# Fitting an antibody to the surface of CyaY

How does an antibody grip a surface where oily side chains, exposed backbone and charged groups lie side by side? Covering hydrocarbon is generally favorable, but every polar group taken out of water needs a new partner. Our target, the iron-sulfur cluster assembly protein CyaY from Pseudomonadota, poses this problem across its strands, loops and a helix. All structures and binding effects here come from computation, and none is an experimental result.

Target: MDDDEFRRLSTAVLDAVEHQVETWFQDFDVDVEGARNGSMLTLTFVDGPVLINTQPPLHELWVAARGAGYHYRRSDGDRWRDTRTDEELSETLSRLCSELASTPLSVEIP

Starting antibody Fv: VH: QVQLQQSGPELVRPGVSVKISCKGSGYDLQFSETHWVKQSHAESLEWIGVIMIIFKKENYNQKFKDKATMTVDISSSTAYLELARLTSEDSAIYYCARQGILPADGFYWGQGTLVTVSS VL: DIVMTQTPKFLLVSAGDKVTITCKASQSVYTDITWYQQKPGQSPKLLIYYAEFRATGVPDRFTGSGYGTDFTFTISTVQAEDLAVYFCQQTFFDTYTFGGGTKVEIK

A model of the two together, with the target as the first chain:
Amino acid sequence: MDDDEFRRLSTAVLDAVEHQVETWFQDFDVDVEGARNGSMLTLTFVDGPVLINTQPPLHELWVAARGAGYHYRRSDGDRWRDTRTDEELSETLSRLCSELASTPLSVEIP
Amino acid sequence: QVQLQQSGPELVRPGVSVKISCKGSGYDLQFSETHWVKQSHAESLEWIGVIMIIFKKENYNQKFKDKATMTVDISSSTAYLELARLTSEDSAIYYCARQGILPADGFYWGQGTLVTVSS
Amino acid sequence: DIVMTQTPKFLLVSAGDKVTITCKASQSVYTDITWYQQKPGQSPKLLIYYAEFRATGVPDRFTGSGYGTDFTFTISTVQAEDLAVYFCQQTFFDTYTFGGGTKVEIK
């Protein structure tokens, strides 16, 4: 994966998560705010934030929540997977967002 | 620009406590990890712990759990390290260091605070 | 706690020489290794993060590599201003640990 492909794919992830968070707030009355600043997306829930940014030198997406950090790399199967546990990014974000919102939420990753 | 300014040197008797300050600028303390490091010798660095305000979380090196207390004052952008019941083994330079919650770079360091415990 | 074994402890070299410093972790730390430079009378300064990436403003002569347990830090052509103690640090486990340091002196 080259730098341009990483930028395209990682931007698509941030855009998708941002849109879903807006939908949760606007259409489902979930108490969450999204804020985007370039390559960083911050989701603010009542019980704490989820921070997501890109790490272009590593070709990774990084997530921070609840004092823990998670690193994701794109595998050959078109999925973003945790570099340590192999958990898929959608599973991690769905769990973190559901916990911090105290309601079931599902995050889809393109 | 990230800057960390620590309080001045301490010369104290054994058995007392000291509280070191670390005033930060050029960053939001709320979205930062504030670390503390002890340097006993030129070739001896020991990590004391980290405090993360936004996550309401702190981790201590077990070696320092009964010795050190990390606190922050958000309104003044100042982190504190309190060292209890000092002995000569606590004589060292103490550094604060700052990293963003999602770091691309490593630590930005304060200038260090020399603590000397005289018998 | 994870032990970081840093070698050598001392290097006496001439300007222009290649310097190689190694750190071995007692368990895998993946790529979560940071390298610091501490010049006399100064606080530590970040050189390399995530095993191989140079911090902003760090000259190209400083490089890092490795994965898992074995890590290497290199100064390709050492200069007089590189006189310092160099440290590795692992940041994968809950308690961060430093290597024992390598003092580099220039003839």
């Amino acid at each position: 994966m080259d730098d341009d492909e990483f930028r395209r794919l990682s931007t698509a992830v941030l855009d998708a998560v941002e849109h879903q968070v807006e939908t949760w707030f606007q259409d489902f009355d979930v108490d969450v705010e999204g804020a985007r600043n370039g390559s960083m997306l911050t989701l603010t829930f009542v019980d704490g934030p989820v921070l997501i940014n890109t790490q272009p030198p590593l070709h990774e997406l990084w997530v921070a929540a609840r004092g823990a950090g998670y690193h994701y790399r794109r595998s050959d199967g078109d999925r973003w997977r945790d570099t340590r546990t192999d958990e898929e990014l959608s599973e991690t974000l769905s769990r973190l967002c559901s916990e911090l919102a105290s309601t079931p939420l599902s995050v889809e990753i393109p | 620009q990230v800057q960390l300014q620590q309080s001045g040197p301490e010369l104290v008797r054994p058995g007392v406590s000291v509280k070191i300050s670390c005033k930060g600028s050029g960053y939001d303390l709320q979205f930062s990890e504030t670390h503390w490091v002890k340097q006993s010798h030129a070739e001896s660095l020991e990590w004391i712990g980290v405090i993360m305000i936004i996550f309401k979380k702190e981790n201590y090196n077990q070696k320092f759990k009964d010795k050190a207390t990390m606190t922050v004052d958000i309104s003044s952008s100042t982190a504190y390290l309190e060292l209890a019941r000092l002995t000569s083994e606590d004589s060292a330079i103490y550094y604060c260091a700052r990293q963003g919650i999602l770091p691309a770079d490593g630590f930005y360091w304060g200038q260090g605070t020399l603590v000397t415990v005289s018998s | 706690d994870i032990v970081m074994t840093q070698t050598p402890k001392f290097l006496l070299v001439s300007a222009g020489d290649k310097v190689t410093i190694t750190c071995k972790a007692s368990q895998s730390v993946y790529t979560d290794i940071t390298w610091y430079q501490q010049k006399p009378g100064q606080s530590p300064k970040l050189l390399i993060y995530y095993a191989e990436f140079r911090a902003t403003g760090v000259p190209d002569r400083f490089t890092g590599s490795g994965y898992g347990t074995d890590f290497t830090f290199t100064i390709s052509t050492v200069q007089a201003e590189d006189l310092a103690v160099y440290f590795c640090q692992q940041t994968f486990f809950d308690t961060y640990t430093f290597g024992g340091g390598t003092k580099v002196e220039i003839k």

Antibody residues are marked HC (heavy chain) or LC (light chain), and unmarked residues belong to CyaY. Numbering is sequential along each chain. Each trial is built on and compared with the reference, the best design so far.

## Trial 1: HC P103V

Problem: HC P103, in CDR-H3, rests against W62 and hydrogen-bonds to Q55 through its backbone. What does valine do here?

Solution: The modelled interaction gets stronger, and this becomes the reference. Valine keeps both contacts and also lies against Q55. HC I101 gains contacts while HC L102 loses some, suggesting that the loop resettles without the proline ring.

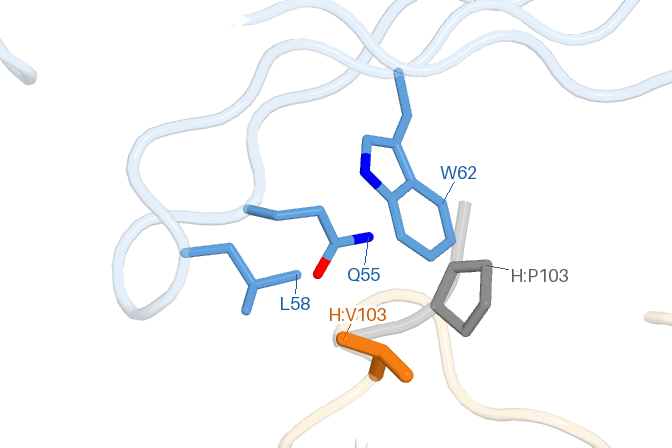
HC P103V near Q55, L58 and W62, with the old binder overlaid on the new pose, the old side chain gray, the new one orange and target residues blue. These views use one predicted model apiece and draw its polar contacts as dashes; the discussion ignores those that don't recur across predictions.

## Trial 2: HC G106S

Problem: HC G106, also in CDR-H3, makes no lasting contact with CyaY. Does serine change anything?

Solution: It is predicted to boost binding greatly, and is kept. Serine makes no lasting contact either, but HC F31 and HC L102 now reach L51, while HC I101 and HC V103 lose backbone bonds to Q55. Replacing flexible glycine may favor a better-fitting loop shape.

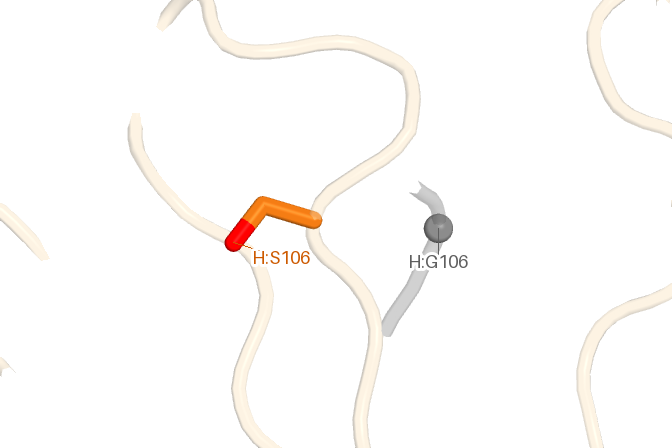
HC G106S, with no target residue near enough to draw.

## Trial 3: HC A104P

Problem: HC A104 touches W62 and makes a backbone hydrogen bond to Q55. How does proline fare?

Solution: The modelled interaction gets stronger, so proline joins the reference. The hydrogen bond disappears, but the ring sits against Q55 and W62, and HC I101 meets L51 as HC I54 leaves it. Stiffness and packing plausibly outweigh the lost bond.

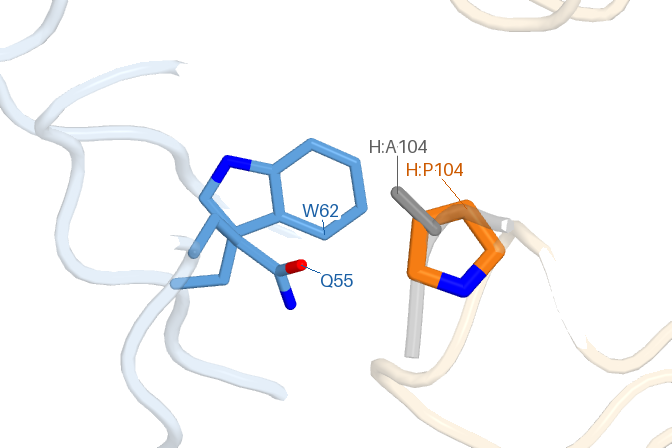
HC A104P beside Q55 and W62.

## Trial 4: HC I54Y

Problem: HC I54, in CDR-H2, leans on P49. What happens with tyrosine?

Solution: Predicted binding falls sharply, and isoleucine stays. Tyrosine touches both P49 and L51, so the contacts do not explain the loss. The larger ring may fit awkwardly against the strand.

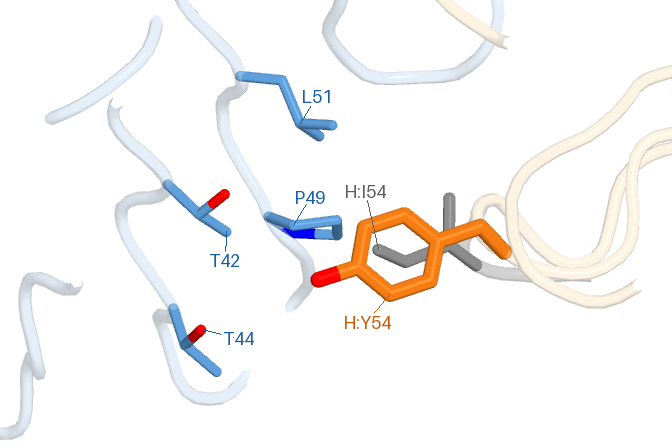
HC I54Y with T42, T44, P49 and L51.

## Trial 5: HC L102F

Problem: HC L102 nestles among M40, L51, I52, N53, W62, V63 and A64, with backbone hydrogen bonds to N53 and Q55. How does phenylalanine compare?

Solution: The mutation is predicted to diminish binding and is dropped. The ring touches the same residues, but the backbone bond to N53 goes, as does the contact of HC I101 with L51. Its bulk probably nudges the loop out of place.

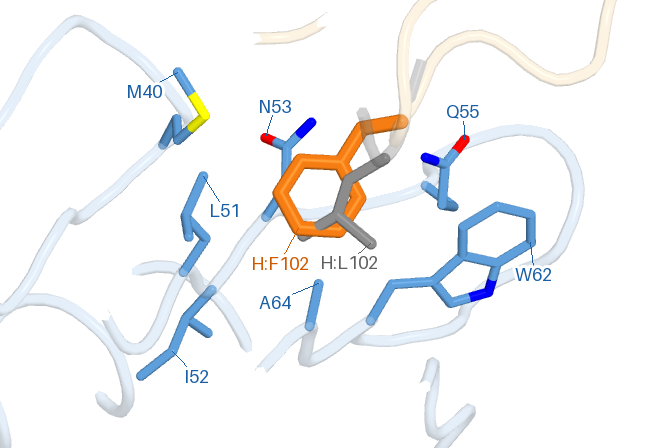
HC L102F among M40, L51, I52, N53, Q55, W62 and A64.

## Trial 6: LC D32E

Problem: LC D32, in CDR-L1, forms a salt bridge with R84. Does the acid's length matter?

Solution: The modelled interaction is essentially unchanged, and aspartate remains. Glutamate makes the same bridge, perhaps because the flexible arginine accommodates either length.

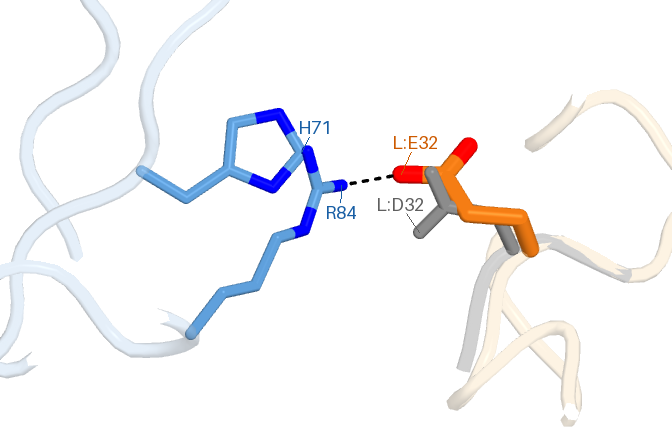
LC D32E with H71 and R84.

## Trial 7: HC D105E/LC T31K

Problem: Neither HC D105 in CDR-H3 nor LC T31 in CDR-L1 touches CyaY consistently. What follows from glutamate and lysine together?

Solution: The pair is predicted to boost binding, and both enter the reference. HC E105 only grazes Q55 and LC K31 has no stable partner, but LC Y50 now touches and hydrogen-bonds to E60. The benefit may be indirect, and neither mutation can be credited alone.

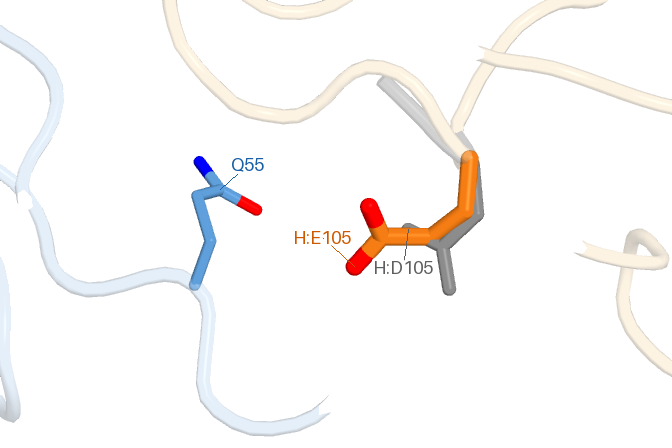
HC D105E near Q55.

## Trial 8: LC F92Y

Problem: LC F92, in CDR-L3, lies against R84. What does adding a hydroxyl do?

Solution: Predicted binding holds steady, as does the reference. Tyrosine keeps the contact, and its hydroxyl finds no evident target partner.

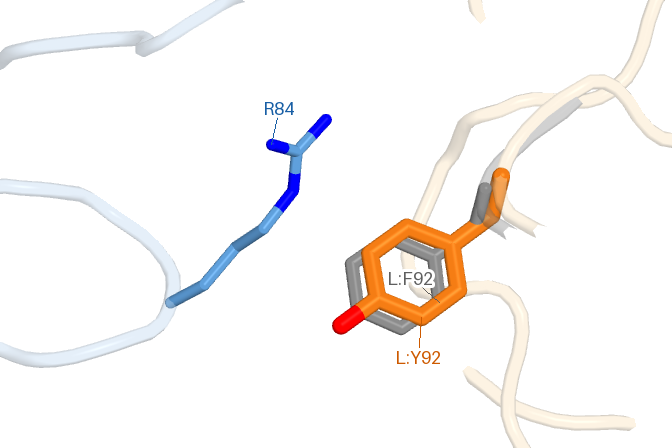
LC F92Y beside R84.

## Trial 9: LC F92E

Problem: Suppose glutamate replaces that same ring against R84. What then?

Solution: Again the modelled interaction hardly moves, and phenylalanine stays. Glutamate keeps the contact and adds a salt bridge, whose benefit may be offset by the cost of shedding water.

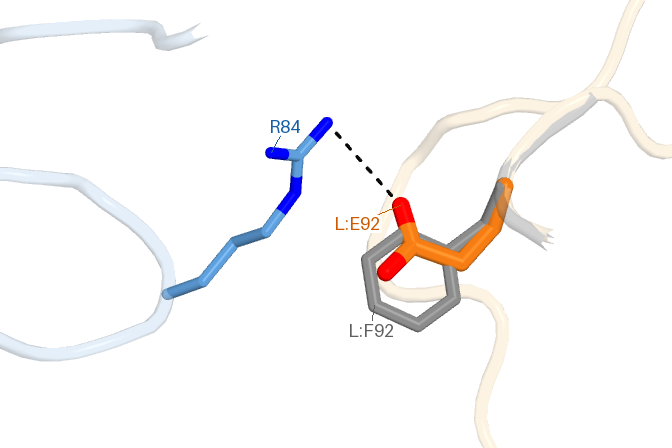
LC F92E beside R84.

## Trial 10: HC F55V

Problem: HC F55, in CDR-H2, spans P49, L51, A64, A65, R66 and G67. How does valine perform?

Solution: The modelled interaction gets much weaker, so the mutation is discarded. Valine retains A64 and A65 and makes a backbone hydrogen bond with G67, but loses P49, L51 and R66. HC M52, LC Y30 and LC Y50 also lose contacts, suggesting that the broad ring steadies the whole pose.

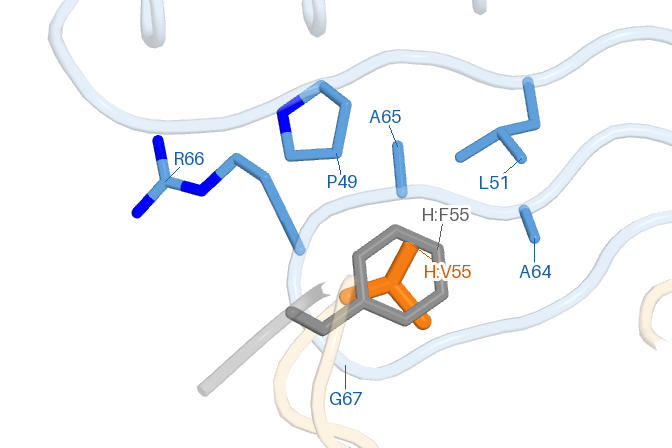
HC F55V with P49, L51, A64, A65, R66 and G67.

## Trial 11: HC F31L

Problem: HC F31, in CDR-H1, touches L51. What changes with leucine?

Solution: Predicted binding is about the same, and the reference stands. Leucine merely brushes L51, and HC I101 loses its contact there, so both contacts seem peripheral.

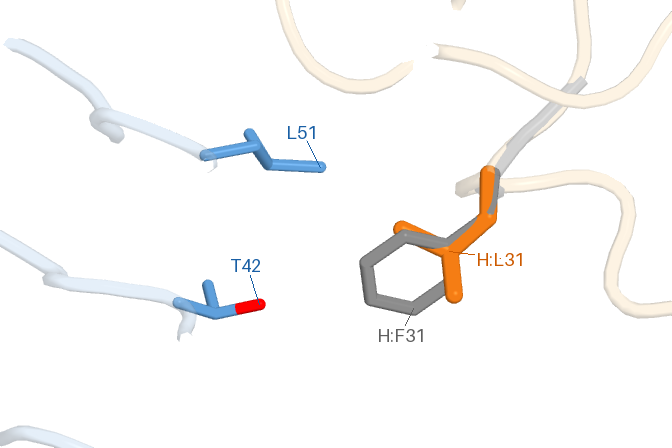
HC F31L near T42 and L51.

## Trial 12: HC M52N/LC F53R

Problem: HC M52 in CDR-H2 rests on G67, and LC F53 in CDR-L2 covers the helical residues P57 and L58. How do asparagine and arginine fare?

Solution: Together they are predicted to diminish binding severely, and neither is kept. Asparagine lets go of G67, while arginine still touches P57 and L58. Lost packing or a charge against a nonpolar patch could be responsible, but this trial cannot separate them.

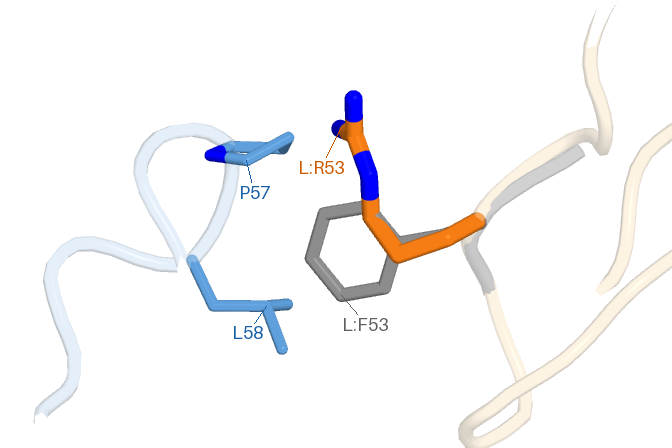
LC F53R against P57 and L58.

## Trial 13: HC K57R

Problem: HC K57, in CDR-H2, just skims R66. Does arginine behave differently?

Solution: The modelled interaction stays level, and lysine is retained. Arginine lies along R66 and hydrogen-bonds to its backbone, a gain that may only replace bonds to water.

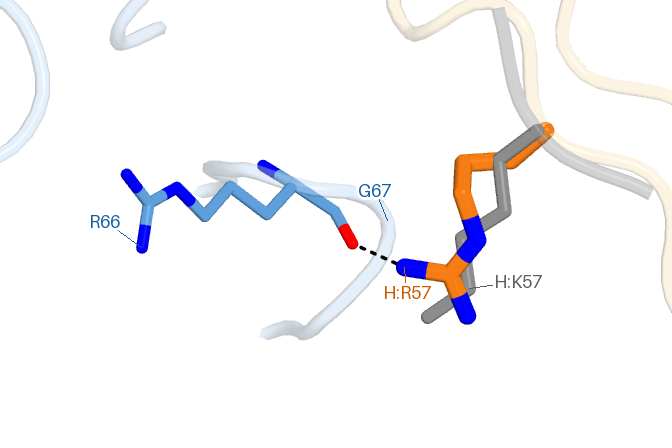
HC K57R near R66 and G67.

## Trial 14: LC F92L

Problem: Return to LC F92 and its contact with R84. What is the effect of leucine?

Solution: There is no appreciable change in predicted binding, so the reference is unaltered. Leucine also reaches R84. With aromatic, acidic and aliphatic residues performing alike, this position appears permissive.

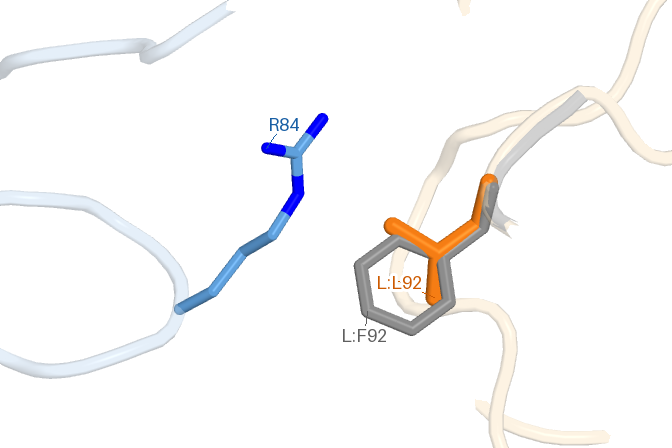
LC F92L beside R84.

## Trial 15: HC L102Q

Problem: HC L102 contacts L51, I52, N53, W62, V63 and A64, and its backbone bonds to N53 and Q55. What does glutamine make of this site?

Solution: The modelled interaction gets weaker, and leucine stays. Glutamine keeps the backbone bonds and adds hydrogen bonds to N53 and the backbones of L51 and W62, but gives up packing against L51, I52 and N53. Those bonds probably fail to repay the burial of an amide. Given the phenylalanine result, both size and nonpolar character seem to matter.

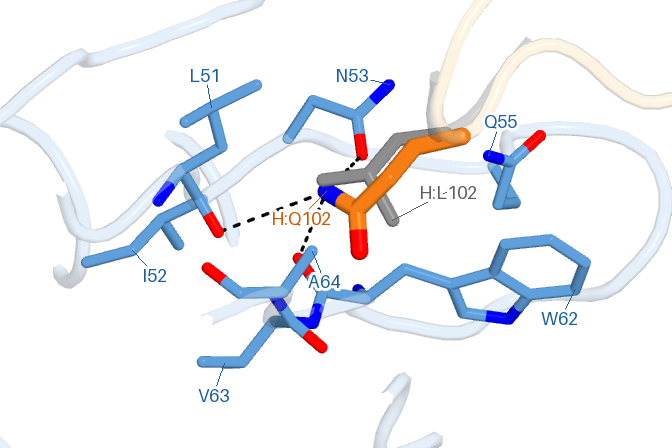
HC L102Q among L51, I52, N53, Q55, W62, V63 and A64.

## Trial 16: LC Y30F

Problem: LC Y30, in CDR-L1, also flanks R84. What happens without its hydroxyl?

Solution: Predicted binding barely shifts, and tyrosine remains. Phenylalanine preserves the contact, which presumably depends on the ring.

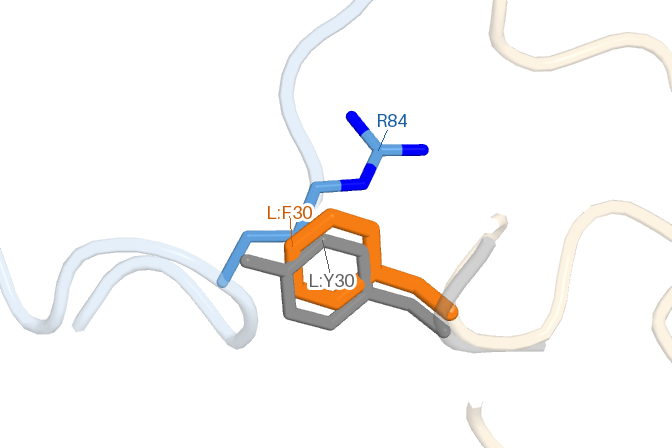
LC Y30F beside R84.

## What CyaY asks of a binder

The best design carries HC P103V/A104P/D105E/G106S and LC T31K. It is predicted to bind far more strongly than the starting antibody, and its interface is modelled with confidence.

Final antibody Fv: VH: QVQLQQSGPELVRPGVSVKISCKGSGYDLQFSETHWVKQSHAESLEWIGVIMIIFKKENYNQKFKDKATMTVDISSSTAYLELARLTSEDSAIYYCARQGILVPESFYWGQGTLVTVSS VL: DIVMTQTPKFLLVSAGDKVTITCKASQSVYKDITWYQQKPGQSPKLLIYYAEFRATGVPDRFTGSGYGTDFTFTISTVQAEDLAVYFCQQTFFDTYTFGGGTKVEIK

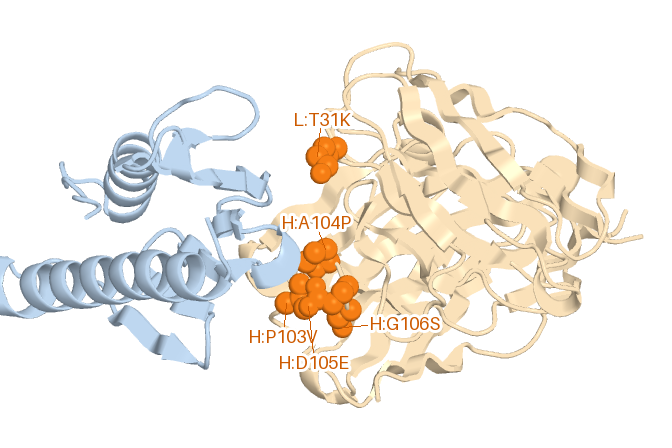
The final complex, with CyaY pale blue, the antibody pale orange and side chains that differ from the start as orange spheres.

The predictions favor a nonpolar core over the target's strands: leucine at HC 102 between L51 and W62, with its backbone bonded to N53 and Q55, a broad ring at HC 55, and compact isoleucine at HC 54. They also reward changes that seem to shape CDR-H3, namely valine at HC 103, proline at HC 104 and especially serine at HC 106.

Around this core, the favored design keeps LC Y50 bonded to E60 and H71, and either acid at LC 32 facing R84. LC 30, LC 92, HC 31 and HC 57 tolerate the substitutions tried.

The predictions argue against enlarging HC 54, shrinking HC 55, making HC 102 bulkier or polar, and putting polar residues at HC 52 and LC 53 together. On this surface, an extra hydrogen bond or salt bridge does not by itself bring stronger predicted binding.